Biochemist: Which surface of the target does the binder cover? These are the sequences.

Target, the ribonuclease P protein component from a Chlamydiota bacterium: MSRLKTNGEYRHLRSHSQSHFGQWIIIDYARFSNEESRYGITVTKKFGKAHERNRFKRIVREAFRLAPLPEGIWMNIRPLKKPQSTLDIKSDLDGFHTQQRAKTSC

Starting minibinder, 68 residues: QEEEDVESFLLSEREMGQAVRALIRLFREQKAAAGELASATRRDMVRYVLSNVLEVLEWQAEALAASQ

The predicted pose of the binder on its target:
């Protein structure tokens, strides 16, 4: 599921969230107990041409279908470097999931 | 301000530090998974980190040029 409020809300998330850096994406996130996990994608016009921005969004959405994340996390996905495929994004999501489980095991 | 907007697109100094730390972690994880951690050198790690950072910066520069 994707929820988009792009005009100012991701600035608020950036101010109050933590960031996880992967190899291809940055995940800005915050934990919300008793909440379904949600994600948004932020790709500004300064990032690239319209079709490049749309490709990035498609790849990220595909990766989320392949790599469900634990509940209670709201995420915003930003590009870091150009992914070659959905698998690159999935790899970063898997690493994020593993890191989040490690933190909660304490 | 326009300079802040450019820096907002490019990684800030703080964000670059976070990216570098993440790349070091990823290098170690990849070497450990391959059973190569004991043979991995600092030179190998530096090359991995710098090549990834260069790719980030080159892509951002390409994207900026294409968007104009």
């Amino acid at each position: 599921m994707s929820r988009l409020k792009t005009n100012g809300e991701y600035r608020h998330l950036r101010s109050h969230s933590q960031s996880h850096f992967g190899q291809w994406i940055i995940i800005d996130y915050a934990r919300f107990s008793n909440e379904e996990s949600r994600y948004g994608i932020t790709v500004t016009k300064k990032f690239g041409k319209a079709h490049e921005r749309n490709r990035f969004k498609r790849i990220v959405r595909e990766a989320f279908r392949l790599a469900p994340l634990p509940e209670g996390i709201w995420m915003n996905i930003r590009p870091l470097k150009k992914p070659q495929s959905t698998l690159d994004i999935k790899s970063d999501l898997d690493g994020f999931h593993t890191q989040q489980r490690a933190k909660t095991s304490c | 301000q326009e300079e802040e907007d450019v820096e907002s697109f490019l990684l800030s100094e703080r964000e670059m530090g976070q990216a570098v730390r993440a790349l070091i972690r990823l290098f170690r994880e990849q070497k450990a998974a391959a059973g190569e951690l004991a043979s991995a050198t600092r030179r190998d790690m530096v090359r991995y980190v710098l090549s990834n950072v260069l790719e980030v910066l080159e892509w951002q520069a390409e994207a900026l040029a294409a968007s104009q």

Structural biologist: The binder's first helix lies over target F21, G22 and Q23. Its second covers target P79 through K82 and reaches K46 and F47, while its N-terminal loop also meets K46, F47 and L80. All the structures and binding effects here come from computation, not measurement.

Biochemist: The starting design is the running best, and every mutation is in the binder. Is L11T with N52F bad news for binding?

Structural biologist: Yes, very bad news in the prediction. Loop residue L11 rests against target L80, and N52 in the second helix hydrogen-bonds to target Q23 and K81. Threonine offers less hydrophobic surface and phenylalanine cannot make those bonds, so either could be responsible. No reliable pose emerges.

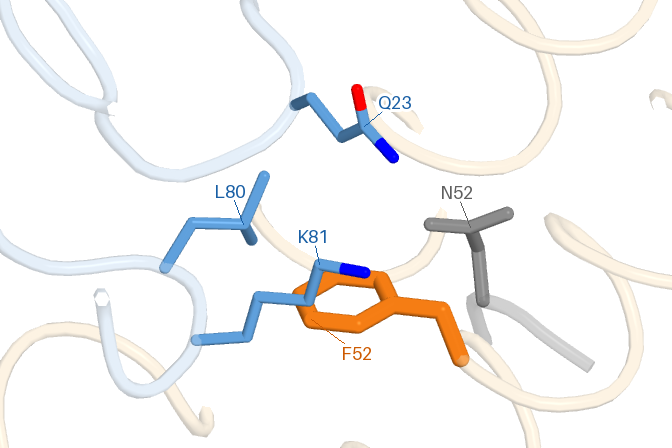
Binder N52F overlaid on the earlier pose near target Q23, L80 and K81, with the old side chain gray, the new one orange and target residues blue. Only one of the repeated predictions is pictured each time, with dashes for its possible hydrogen bonds; the text follows the consensus of the predictions, so the two can differ.

Biochemist: Would a Q18I candidate beat the running best?

Structural biologist: Probably not; it is predicted to fall far short. Q18, in the first helix, lies against target F21. Branched isoleucine may fit that ring less well than flexible glutamine, though its placement is uncertain.

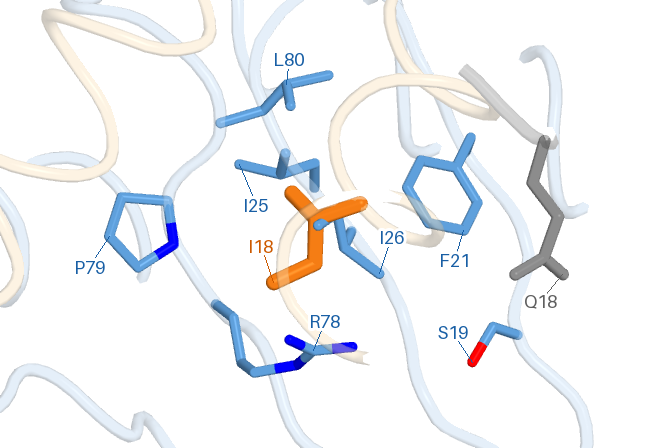
Q18I overlaid on the earlier pose, near target F21, I26 and R78.

Biochemist: How does Y48R change binding?

Structural biologist: It sharply erodes predicted binding. Y48, in the second helix, only grazes target Q23, which explains little. Perhaps its ring supports the binder's fold, or arginine is unwelcome near this basic target.

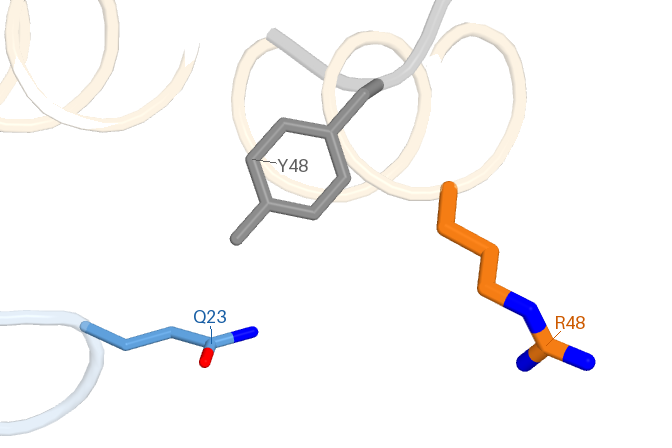
Y48R overlaid on the earlier pose, near target Q23.

Biochemist: Does A63E make a stronger or weaker binder?

Structural biologist: Weaker, in the model. A63, late in the second helix, sits against target F47. Glutamate would bring bulk and charge to that ring, which may be why no clear pose remains.

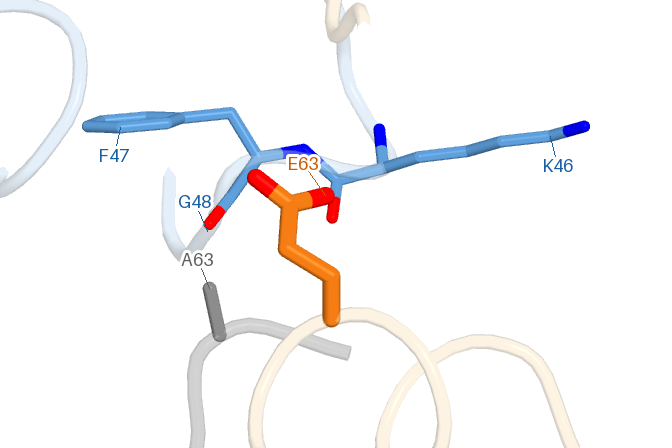
A63E overlaid on the earlier pose, near target K46, F47 and G48.

Biochemist: Is L26H bad news?

Structural biologist: Yes, predicted binding drops. L26, in the first helix, covers target G22 and Q23. A flat, polar histidine probably fills that space poorly, and the candidate's docking is uncertain.

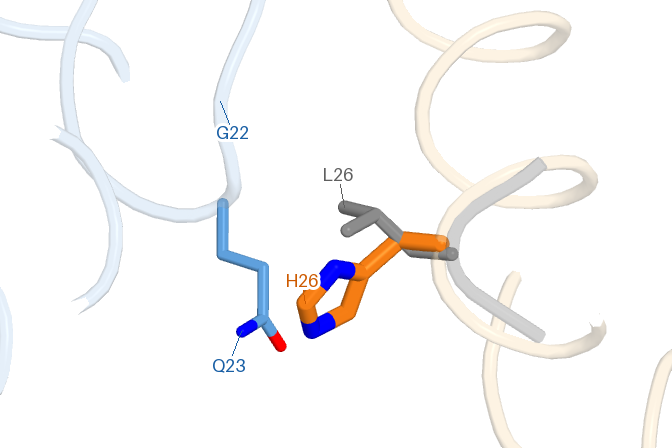
L26H beside target G22 and Q23.

Biochemist: Assuming E15R were built, would it beat the running best?

Structural biologist: Probably not; the prediction puts it far behind. E15, in the first helix, touches target F21 and forms a salt bridge with R78. Reversing the charge presumably turns attraction into repulsion.

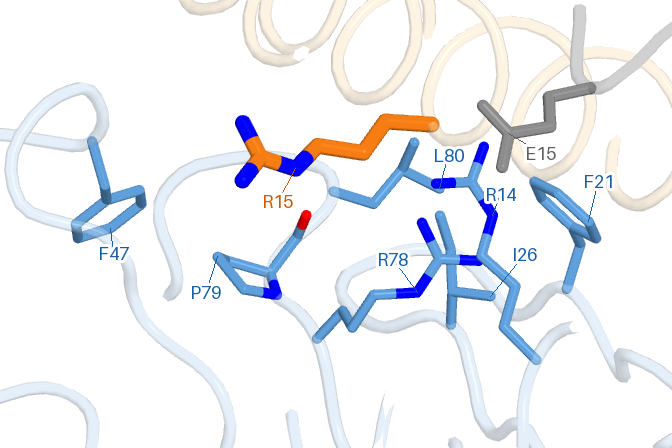
E15R overlaid on the earlier pose, near target F21 and R78.

Biochemist: What does Y48F do to binding?

Structural biologist: It boosts predicted binding and becomes the running best. Without its hydroxyl, the ring still only brushes target Q23. The gains are distant: binder Q1 adds a backbone hydrogen bond with target V43, and binder E4 a salt bridge with target K45. The local contact doesn't explain them.

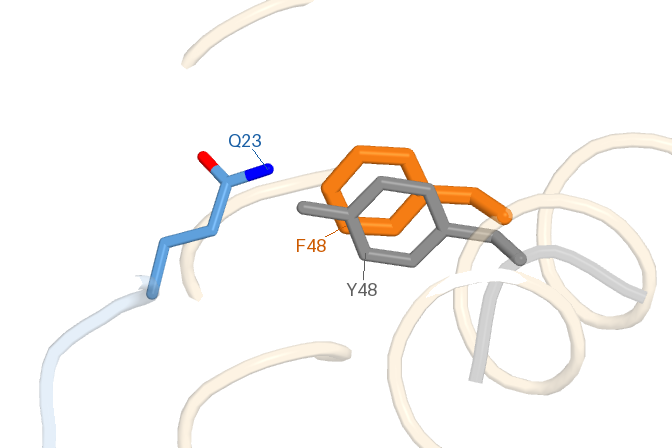
Y48F beside target Q23.

Biochemist: Is Q1M with V56M stronger or weaker?

Structural biologist: Much weaker, as modelled, with no dependable pose. Q1, at the loop's tip, touches target Y10 and makes backbone hydrogen bonds with I41 and V43. V56, in the second helix, fits against target L80 and K81. A longer methionine might crowd that spot, but the two effects can't be separated.

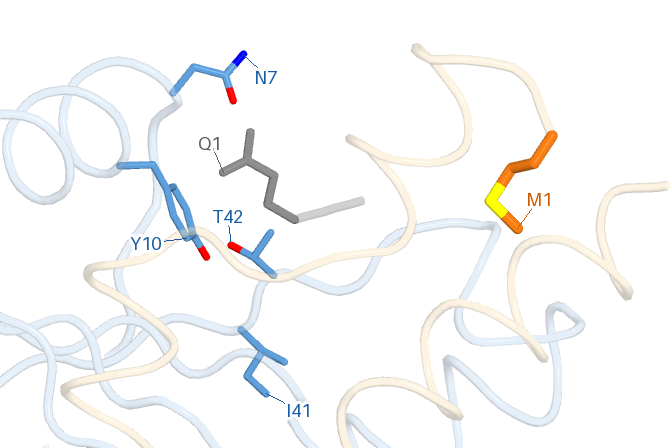
Q1M overlaid on the earlier pose, near target Y10, I41 and T42.

Biochemist: Is W59F bad news for binding?

Structural biologist: Yes, the predicted loss is large. W59, in the second helix, spans target F47 and P79 through K82. A smaller ring may leave that patch underfilled in this design, though there is no trustworthy pose to check.

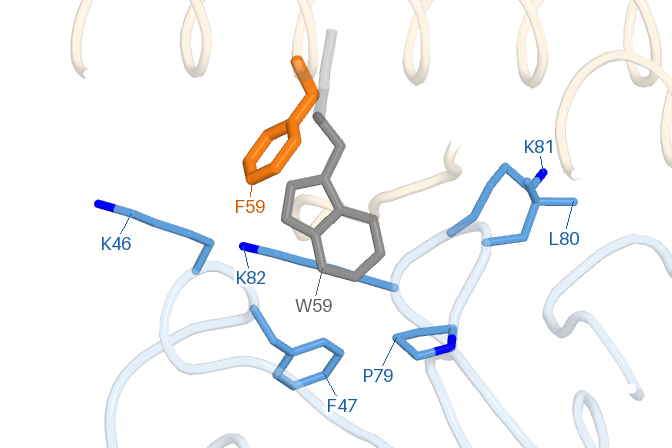
W59F overlaid on the earlier pose, near target F47 and P79 through K82.

Biochemist: Would A63Q outdo the running best?

Structural biologist: Probably not; it is predicted to trail badly. A63 now just skims target K46. Glutamine contacts target K46 and F47 and hydrogen-bonds to the backbone of F47 and G48, and binder S67 gains contact with K46. But binder Q1 loses target Y10, I41 and V43, so the local gains may come at the loop's expense.

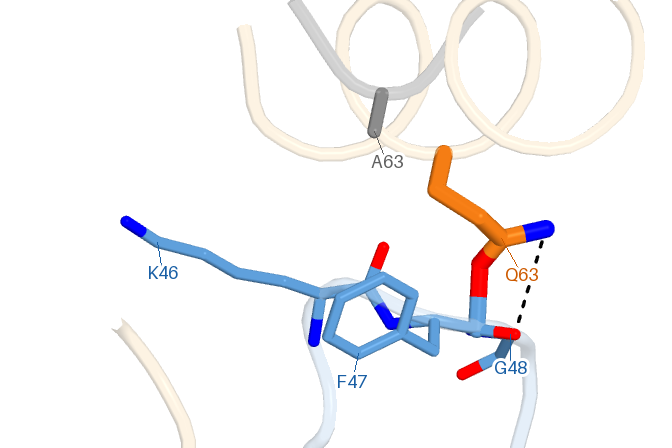
A63Q beside target K46, F47 and G48.

Biochemist: Briefly, how does Q1L change binding?

Structural biologist: It erodes predicted binding severely, leaving no clear pose. Leucine could in principle keep Q1's backbone bonds to target I41 and V43, so those don't explain it. A polar side chain may suit the site by target Y10 better.

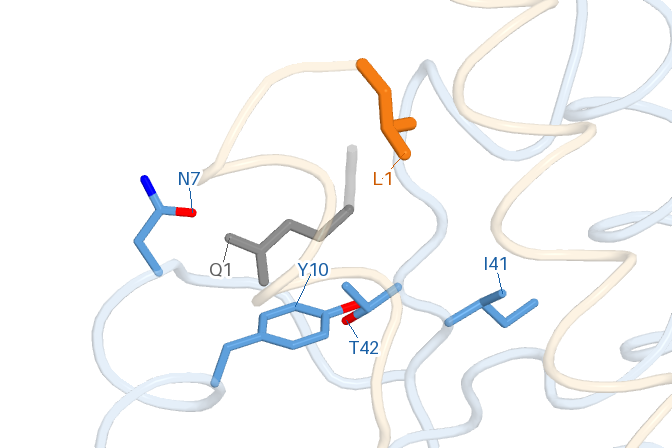
Q1L overlaid on the earlier pose, near target Y10, I41 and T42.

Biochemist: Would you call L26A stronger or weaker?

Structural biologist: Far weaker, by the prediction. L26 leans on target Q23, and alanine is probably too short to reach it.

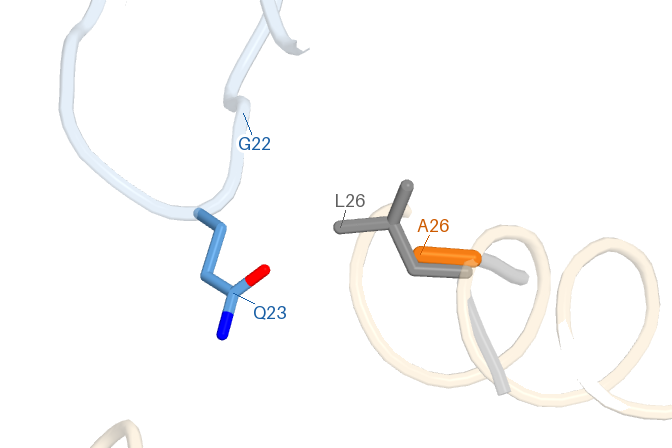
L26A overlaid on the earlier pose, near target G22 and Q23.

Biochemist: Is A19S bad news?

Structural biologist: Yes, computed binding falls steeply. A19, in the first helix, is tucked against target F21. Serine may bury a hydroxyl without a partner, and it is also less favorable in a helix.

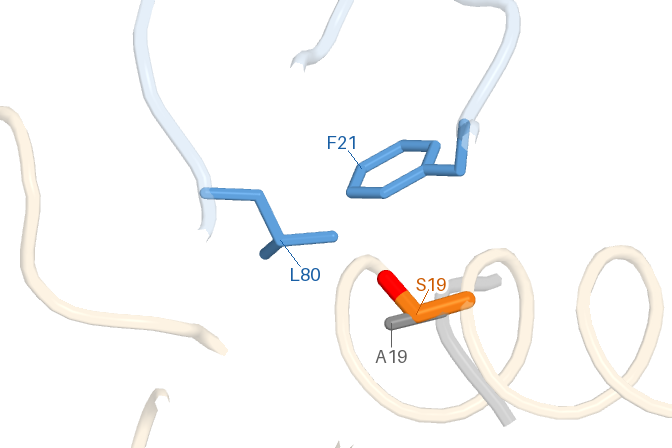
A19S overlaid on the earlier pose, near target F21 and L80.

Biochemist: Would L26I beat the running best?

Structural biologist: Most likely, yes; it is predicted to bind better and is carried forward. Where leucine touches only target Q23, isoleucine also reaches G22. Binder L23, R25 and N52 gain contacts with target Q23, Q99 and K81, respectively. Given histidine and alanine, I infer that this site favors a medium-sized hydrophobic group, and that branching near the backbone helps.

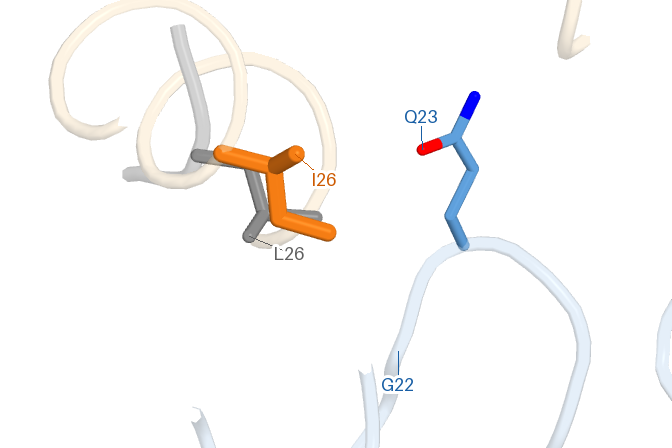
L26I beside target G22 and Q23.

Biochemist: How does Q1F with E3S affect binding?

Structural biologist: It greatly erodes predicted binding. Q1 now only brushes target Y10, I41 and T42, while E3, in the same loop, touches target T42 and forms a salt bridge with R14. Serine gives up that charge and phenylalanine adds bulk; either might unsettle the pose.

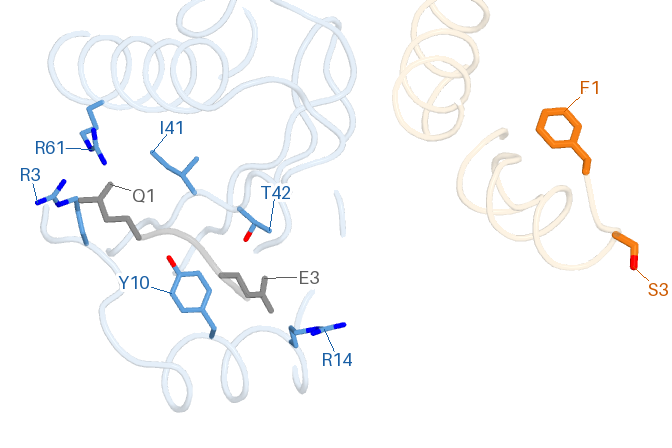
Q1F and E3S overlaid on the earlier pose, near target Y10, R14, I41 and T42.

Biochemist: Is L11P stronger or weaker?

Structural biologist: Much weaker, in the model. L11 now makes only glancing contact with target I26, R78 and L80, so lost packing explains little. Proline restricts the backbone and may misdirect the loop.

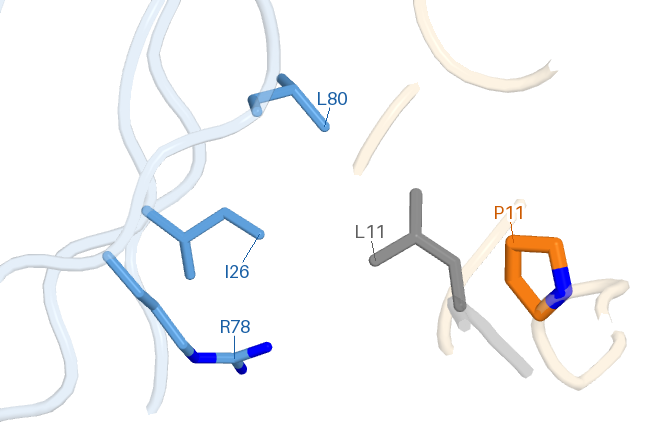
L11P overlaid on the earlier pose, near target I26, R78 and L80.

Biochemist: Is E3F bad news?

Structural biologist: Yes, predicted binding suffers heavily, with no reliable pose. Phenylalanine cannot keep E3's salt bridge to target R14 and may fit poorly by T42. An acid probably suits this basic neighborhood better.

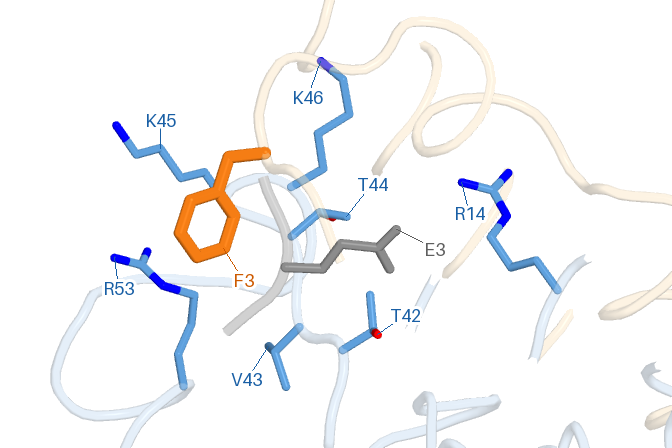
E3F overlaid on the earlier pose, near target R14, T42 and K45.

Biochemist: Would L23F with W59F beat the running best?

Structural biologist: Most likely, yes; predicted binding improves, and this becomes the running best. In the first helix, F23 keeps leucine's contact with target Q23 and adds L80. F59 touches the same target residues as tryptophan. Binder A19 also gains target L80, while binder E3 loses target T42. Since W59F alone fared badly earlier, the larger F23 may complement the smaller F59. But L26I is now present too, and L23F is never tested alone, so neither mutation gets sole credit.

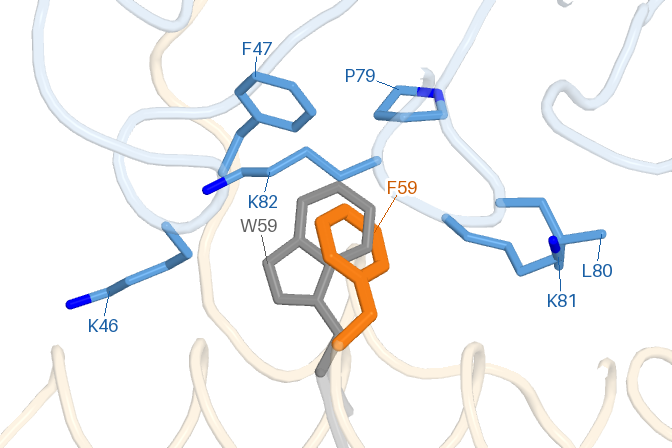
W59F beside target F47 and P79 through K82.

Biochemist: What does E4H with F59E do?

Structural biologist: It erodes predicted binding drastically, and no clear pose survives. Loop residue E4 has no persistent target contact at this stage, whereas F59 covers target F47 and P79 through K82. Replacing that ring with a charge seems the likelier cause, though E4H may contribute.

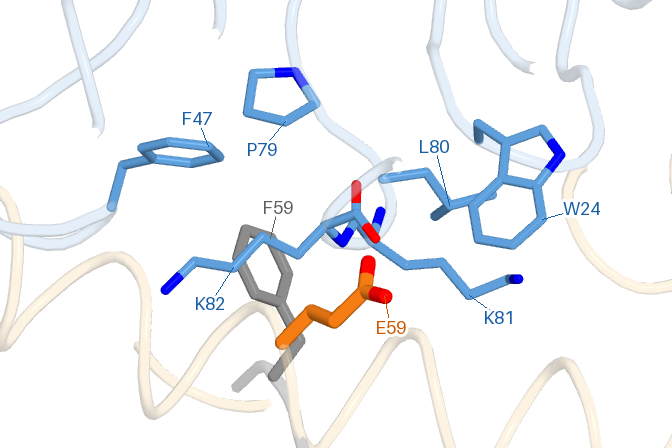
F59E overlaid on the earlier pose, near target F47 and P79 through K82.

Biochemist: Which design is best overall?

Structural biologist: The one carrying L23F, L26I, Y48F and W59F. It is predicted to bind far better than the start, with a confidently modelled interface.

Final sequence: QEEEDVESFLLSEREMGQAVRAFIRIFREQKAAAGELASATRRDMVRFVLSNVLEVLEFQAEALAASQ

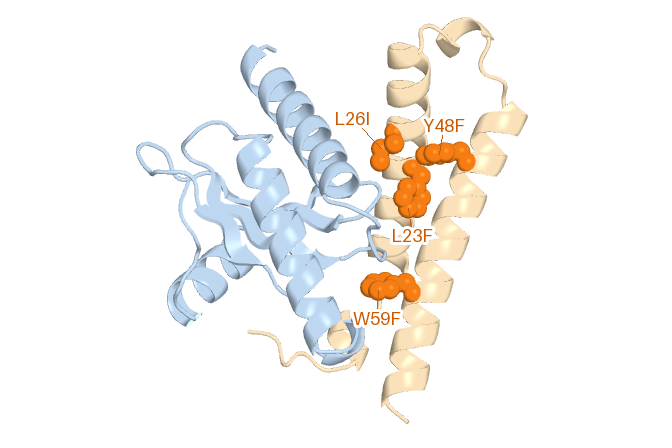
The final complex, with the target pale blue, the binder pale orange and the side chains that differ from the start as orange spheres.

Biochemist: So what does this target want from a binder?

Structural biologist: The predictions favor close packing around target F21, from binder E15, Q18, and the small A19 and A22. They favor isoleucine at binder 26 over target G22 and Q23, and hydrophobic side chains at binder 11, 23, 56 and 59 around target L80. Position 59 wants an aromatic ring, with phenylalanine favored only in the design that also has F23 and I26. Phenylalanine also suits binder 48, at the interface's edge.

Around that core, binder E15 and E55 pair with target R78 and K81, and binder N52 hydrogen-bonds to target Q23 and K81. The predictions also favor keeping binder Q1 and E3. They argue against arginine at binder 15 or 48, polar replacements at 19 or 26, shrinking 26, proline at 11, and long polar side chains at 63, even when those add local contacts.